Interviewer: The target is a recombinase from the Bacillus cereus group: MFVDKASGRHFDRPQFNLSTLSSKQLFLIEETYPKWKNREISGVKFMELLELKKNTFYKIIKEYEGTLN

The starting nanobody, numbered sequentially along its chain, is: DVQLQESGGGSVQAGGSLTLSCTASGLKSPFHRMGWYRQAPGKERELIATIPGRGSTNYKDSVQGRFIITRDNTGDNTKSTVTLQMNRLKPEDTAVYYCNTLDIRTRRQTWGQGTRVTVSS

Backbone model:
Amino acid sequence: MFVDKASGRHFDRPQFNLSTLSSKQLFLIEETYPKWKNREISGVKFMELLELKKNTFYKIIKEYEGTLN
Amino acid sequence: DVQLQESGGGSVQAGGSLTLSCTASGLKSPFHRMGWYRQAPGKERELIATIPGRGSTNYKDSVQGRFIITRDNTGDNTKSTVTLQMNRLKPEDTAVYYCNTLDIRTRRQTWGQGTRVTVSS
Repeated sequence: MFVDKASGRHFDRPQFNLSTLSSKQLFLIEETYPKWKNREISGVKFMELLELKKNTFYKIIKEYEGTLN
Repeated sequence: DVQLQESGGGSVQAGGSLTLSCTASGLKSPFHRMGWYRQAPGKERELIATIPGRGSTNYKDSVQGRFIITRDNTGDNTKSTVTLQMNRLKPEDTAVYYCNTLDIRTRRQTWGQGTRVTVSS
């Protein structure tokens, strides 16, 4: 199934995870995650920077947190 | 594939210091967490320090304040060298120390062969 770009929605699929992110998105996660954890940036703004919808964003952040320990 | 070259280790009296080094080569991206595990005789291997490509170091409580992990990457991100400075060593730190890499995209891990550290009282 293909999401129409004309609708303006970011495309989210169940298979999006850390391994499928762009390098730009992954660099942004590494840069921004400490700021978000310290409450220096909102989750909404973080999602906007990554161009991710809420459910995909939290899935990916959980995966990223798993790499920190 | 990623190759790890470990060095350092040896014997030291309690209160002394040692430095372990690990160079990872064959890295395909900058997105590798590196770290050190240790395994004492008859014990399970335990994670003691990690350092991501970017972001904060993390330490197990038992080594916090005594061990310092640092990292130097080549500009093309194909090699990374991690150093573990171990200060105020105790006999309880006696173990084989293993360097580890984790590719955060694929979750693939690579392990070093291990470096023996002996701390005598």

Designer: All structures and binding outcomes here are computed predictions, not experimental measurements.

Interviewer: The first step is R54M, in the binder's CDR2. What happens?

Designer: The starting design has no reliable pose, so Arg54 has no assignable contacts. The mutant scores about level with it and is not kept. Its placement is uncertain too.

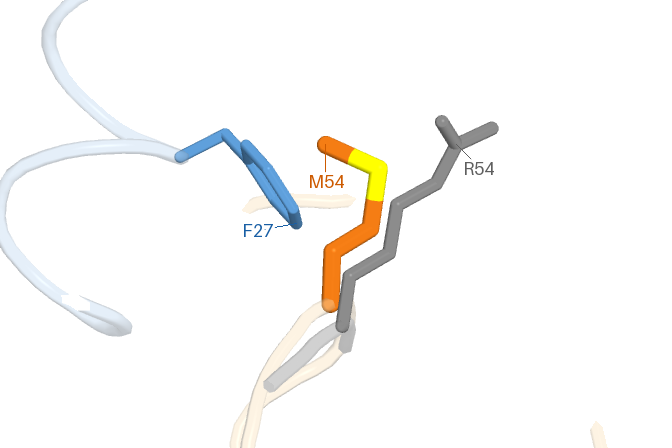
R54M near target Phe27, with the old binder overlaid on the new pose, the old side chain gray, the new one orange and target residues blue. In every panel, a dashed line is a polar contact in that particular model; a bond that most other predictions lack is treated as absent in the text.

Interviewer: What about R33W/R54F/R105L, one mutation in each CDR?

Designer: None of these arginines has a known partner, and replacing them is predicted to impair binding. No dependable pose emerges to explain why.

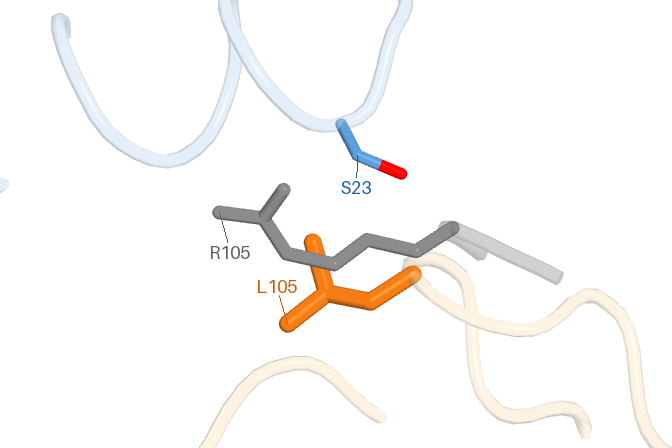
R105L near target Ser23, with the old binder overlaid on the new pose.

Interviewer: And F31P/R33N, in CDR1?

Designer: The original contacts are again unknown. The pair scores below the starting design, and the model remains too uncertain to blame either mutation.

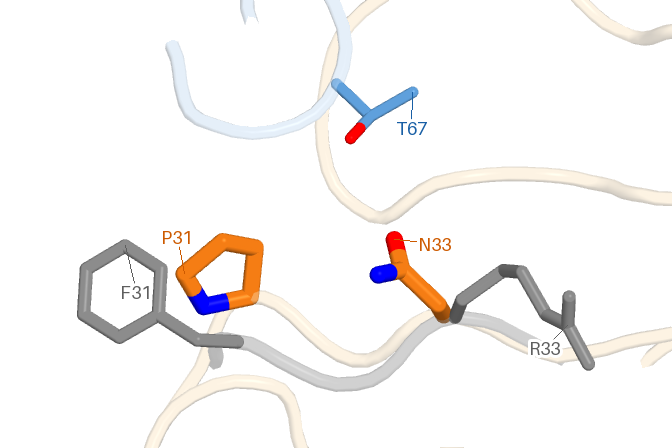
F31P/R33N with target Thr67, the old binder overlaid on the new pose.

Interviewer: How does R54I/N58I/R105L fare?

Designer: It swaps polar CDR2 and CDR3 residues, whose partners are undefined, for hydrophobic ones. It is predicted to impair binding, with no trustworthy interface to interpret. The starting design remains the incumbent.

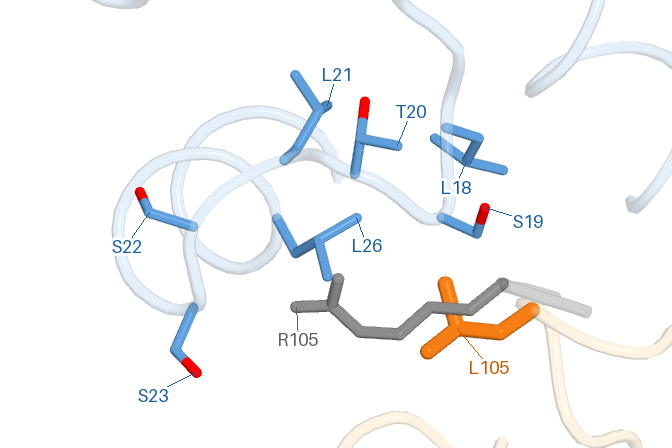
R105L beside target residues Leu18 through Ser23 and Leu26.

Interviewer: What does I104L do in CDR3?

Designer: Ile104 has no established contacts. The mutation is predicted to improve binding and gives a new incumbent. There is now a credible pose, with Leu104 against the target's helical residues Leu26, Glu30, Tyr64 and Thr67. Leucine's different branching may fit that patch better in this sequence context.

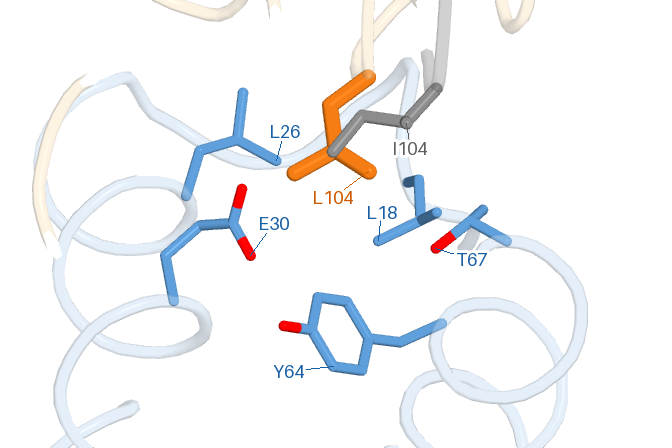
I104L among target Leu26, Glu30, Tyr64 and Thr67.

Interviewer: Building on that, what about P30L/R54T/L102I?

Designer: The binder's Pro30 and Arg54 rest on target Phe27, and its Leu102 on target Thr67. The variant scores about even, so the incumbent stays. Leu30 has no stable partner, Thr54 only grazes Phe27, and Ile102 retains Thr67. Gains elsewhere, including hydrogen bonds from binder Ser56 to target Glu31, may offset losses such as binder Arg107's salt bridge to target Glu63.

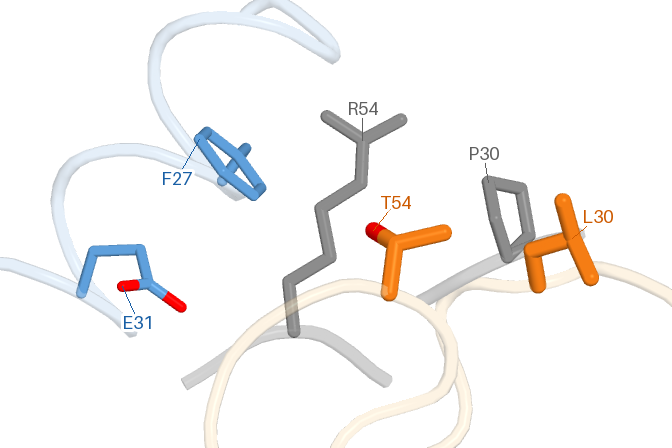
P30L/R54T with target Phe27 and Glu31.

Interviewer: And P30F alone?

Designer: Pro30 lies against target Phe27. Predicted binding is essentially unchanged, and proline stays. Phe30 meets the same ring, so extra aromatic surface seems to add little here.

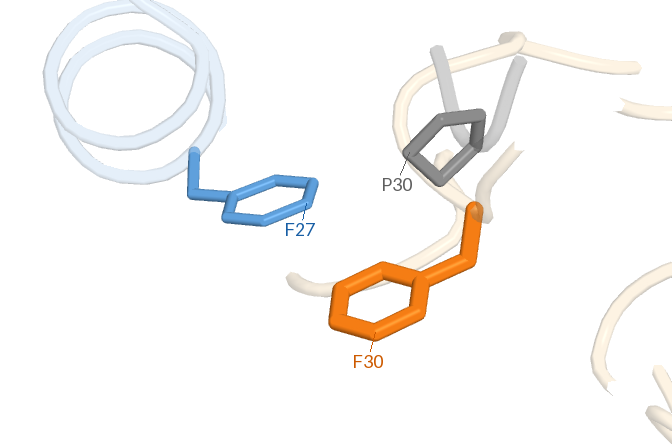
P30F beside target Phe27.

Interviewer: What happens with R105Y, in CDR3?

Designer: Arg105 hydrogen-bonds to the target backbone at Ser19 and Leu21 and lies along target Ser19 and Leu26. The mutant scores below the incumbent and can no longer be placed reliably. A rigid ring may fit poorly where the flexible arginine reaches the backbone.

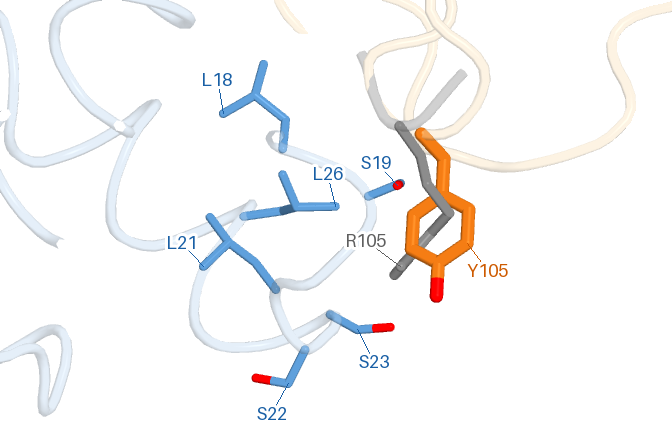
R105Y with target Ser19, Leu21 and Leu26.

Interviewer: And R105S?

Designer: This removes the same arginine, with its bonds to the target backbone. The result is roughly a tie, and Arg105 is retained. Ser105 only brushes target Ser19 and Leu26. Those hydrogen bonds therefore look dispensable, suggesting that tyrosine's trouble is bulk or shape.

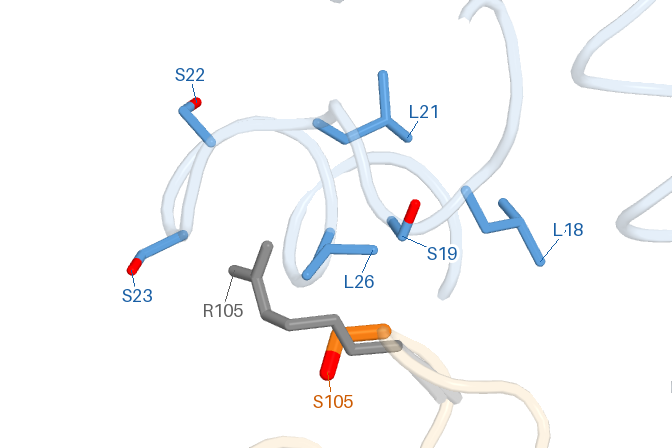
R105S with target Ser19, Leu21 and Leu26.

Interviewer: What about L102G, in the same loop?

Designer: Leu102 sits against target Thr67. Glycine is predicted to impair binding, and the pose becomes uncertain. Since isoleucine is tolerated in an earlier combination, this position probably needs hydrophobic bulk to cover Thr67 or steady the loop.

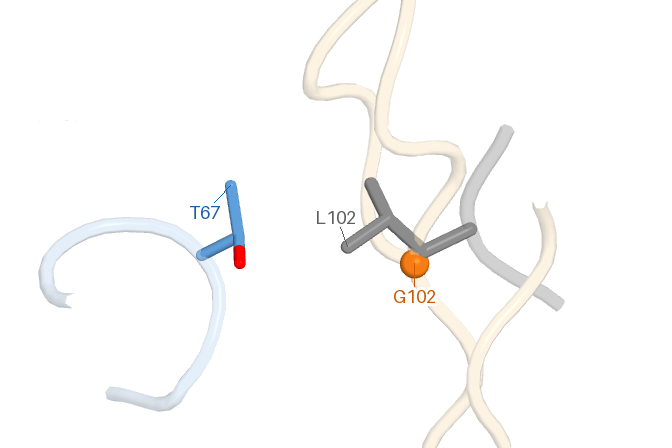
L102G beside target Thr67.

Interviewer: How does F31W/H32N/P52T compare?

Designer: In CDR1, Phe31 touches target Ser23, Leu26 and Phe27, while His32 has no consistent partner. In CDR2, Pro52 meets target Glu30. The combination scores above the incumbent and replaces it. Trp31 keeps Ser23 and Leu26, Asn32 stays unengaged, and Thr52 keeps Glu30. Binder Leu47 picks up target Leu68, while binder Arg105 loses its bond to target Ser19. These shifts neither clearly explain the gain nor single out a mutation.

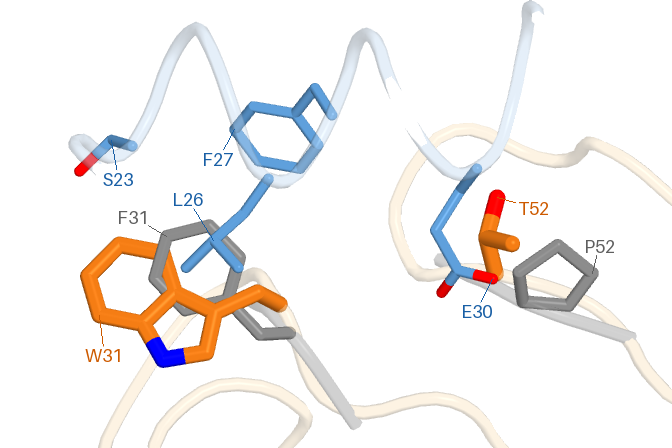
F31W/P52T with target Ser23, Leu26, Phe27 and Glu30.

Interviewer: What does Q109R do?

Designer: Gln109, in CDR3, makes no lasting contact with the target. The mutation is predicted to improve binding and is carried forward. Arg109 hydrogen-bonds to the backbone of target Thr67, plausibly because its longer side chain reaches the carbonyl. Binder Trp31 and Arg107 also gain contact with target Phe27 and Leu18, respectively, though binder Leu47 leaves target Leu68.

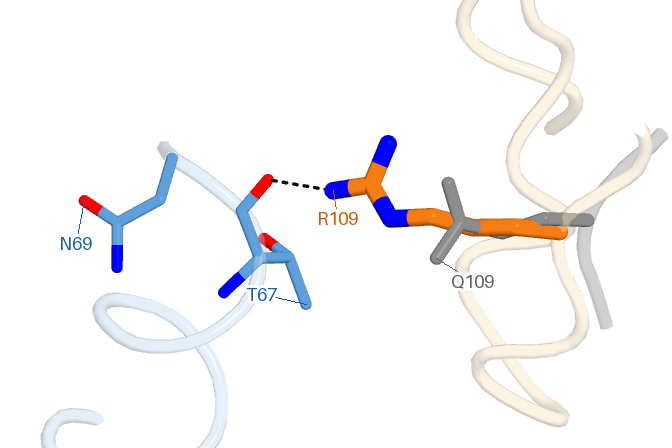
Q109R with target Thr67 and Asn69.

Interviewer: And R54L/L104I, which restores the original residue at 104?

Designer: Arg54 leans on target Phe27 and forms a salt bridge with target Glu31. Leu104 touches target Leu26, Glu30, Tyr64 and Thr67. The pair scores above the incumbent and takes its place.

Leu54 packs against Phe27 and Glu31, while Ile104 keeps only Leu26 and Glu30. New hydrogen bonds join binder Thr52 and Ser56 to Glu31, and binder Arg33 to Tyr64. Leucine at 54 may cover the ring while freeing the glutamate for small polar neighbors, but this step does not separate the two mutations.

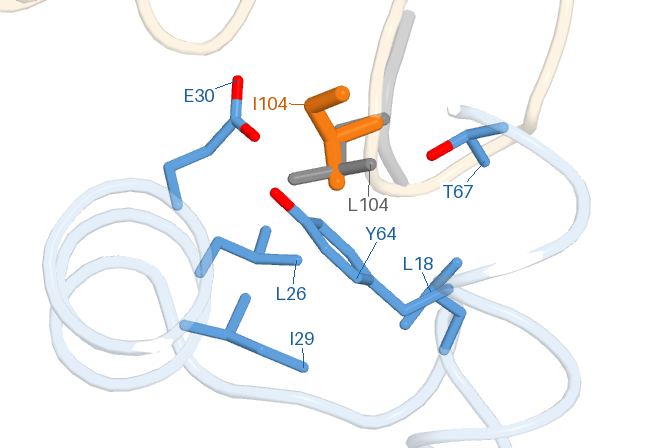
L104I among target Leu26, Glu30, Tyr64 and Thr67.

Interviewer: What follows from L54G?

Designer: Leu54 covers target Phe27 and Glu31. Removing its side chain is predicted to impair binding, so leucine stays. Gly54 hardly reaches either residue, and binder Pro30 also loses Phe27. Reduced packing around that ring is the likely cost.

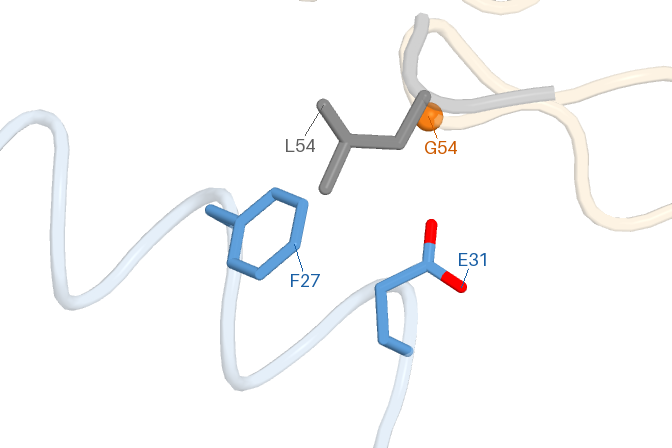
L54G with target Phe27 and Glu31.

Interviewer: What about L54G/S56T/R108Q?

Designer: Besides Leu54 on target Phe27 and Glu31, this changes Ser56, which hydrogen-bonds to Glu31, and Arg108, which has no regular partner. It scores below the incumbent. Gly54 skims Phe27, and neither Thr56 nor Gln108 holds a contact. Binder Trp31 loses Phe27, and binder Ile104 loses target Leu26. Thinner packing may again contribute.

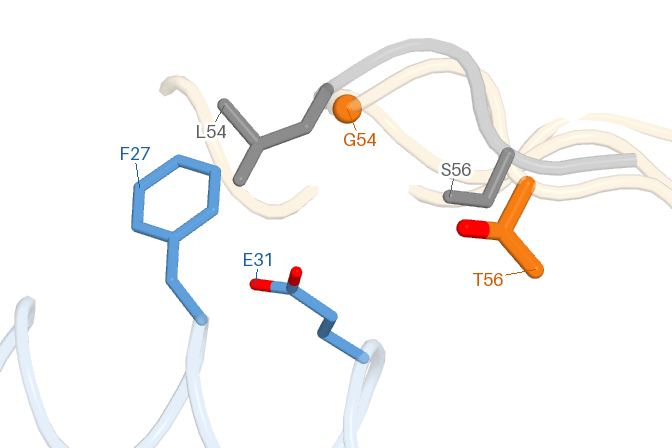
L54G/S56T with target Phe27 and Glu31.

Interviewer: And S56R on its own?

Designer: Ser56 offers its hydroxyl to target Glu31. The mutant scores far below the incumbent. Arg56 forms a salt bridge with Glu31, bonds to its backbone and touches target Pro34, but it also approaches the positive charge of target Lys35. Binder Thr52 loses its bond to Glu31. Repulsion and a disturbed hydrogen-bond network probably outweigh the added contacts.

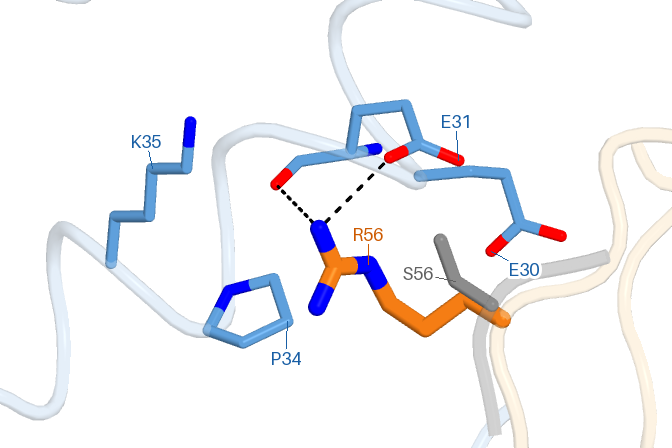
S56R with target Glu30, Glu31, Pro34 and Lys35.

Interviewer: How does L54G/S56T do with binder Arg108 left in place?

Designer: Again, Leu54 starts against target Phe27 and Glu31, with Ser56 bonded to Glu31. The pair is predicted to impair binding severely. Both Thr56 and the Gly54 backbone hydrogen-bond to Glu31, but binder Pro30 loses Phe27 and binder Ile104 loses target Leu26. Polar bonds apparently cannot replace that packing. The contacts do not explain why the drop is larger without R108Q.

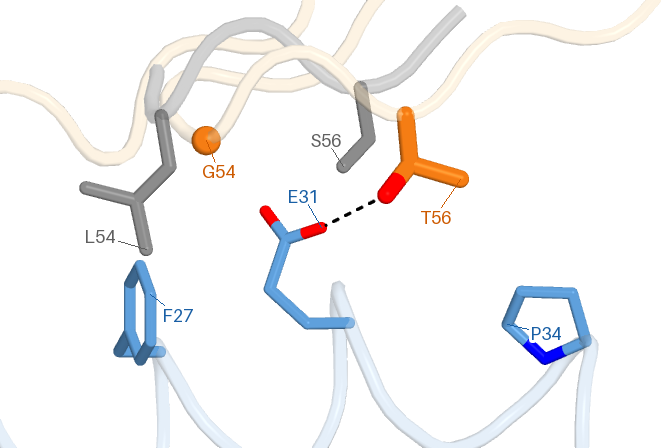
L54G/S56T with target Phe27, Glu31 and Pro34.

Interviewer: What about W31N, in CDR1?

Designer: Trp31 rests on target Ser23, Leu26 and Phe27. The mutation is predicted to improve binding and is kept. Asn31 preserves those contacts and adds hydrogen bonds to Ser23's side chain and backbone. Binder Arg105 gains bonds to the backbone of target Ser19, although binder Ile104 loses Leu26. A compact amide seems to satisfy this polar spot better than either aromatic residue.

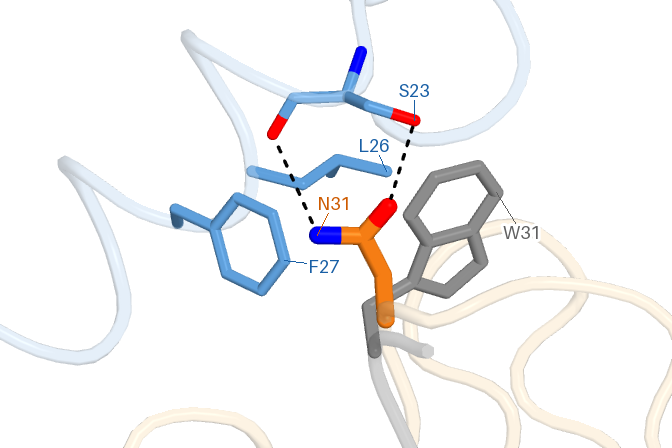
W31N with target Ser23, Leu26 and Phe27.

Interviewer: Which design comes out best overall?

Designer: That incumbent, which carries F31N/H32N/P52T/R54L/Q109R, with position 104 back to isoleucine. It scores far above the starting design and has a confidently predicted interface. Its sequence is: DVQLQESGGGSVQAGGSLTLSCTASGLKSPNNRMGWYRQAPGKERELIATITGLGSTNYKDSVQGRFIITRDNTGDNTKSTVTLQMNRLKPEDTAVYYCNTLDIRTRRRTWGQGTRVTVSS

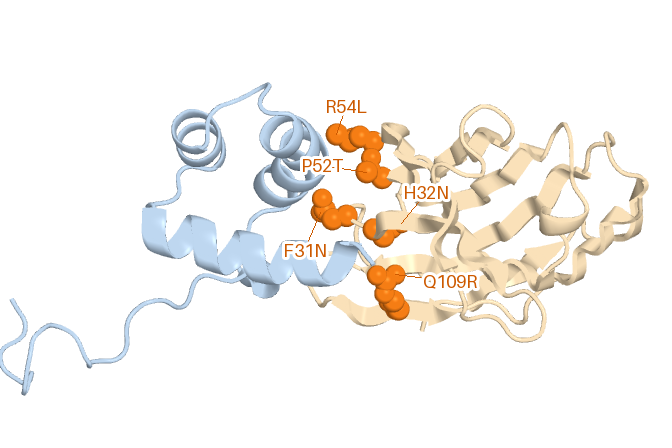
The final complex, with the target pale blue, the binder pale orange and side chains that differ from the start as orange spheres.

Interviewer: What does this target want from a binder?

Designer: The predictions favor hydrophobic packing bordered by small hydrogen-bonding groups. Binder Pro30 and Leu54 cover target Phe27, while the aliphatic Leu102 and Ile104 meet target Thr67 and Glu30, respectively. A small amide at binder position 31 suits target Ser23, and hydroxyls at 52 and 56 suit target Glu31.

The binder's arginines supply reach. Arg109 bonds to the backbone of target Thr67, and Arg107 lies against target Leu18 and Thr67. Arg33, never mutated alone, pairs with target Glu30 and bonds to target Tyr64 and Thr67. Arg105 engages the target backbone around Ser19, though serine there scores similarly.

The predictions argue against glycine at binder positions 54 or 102, tyrosine at 105, and arginine at 56, where its charge comes close to target Lys35.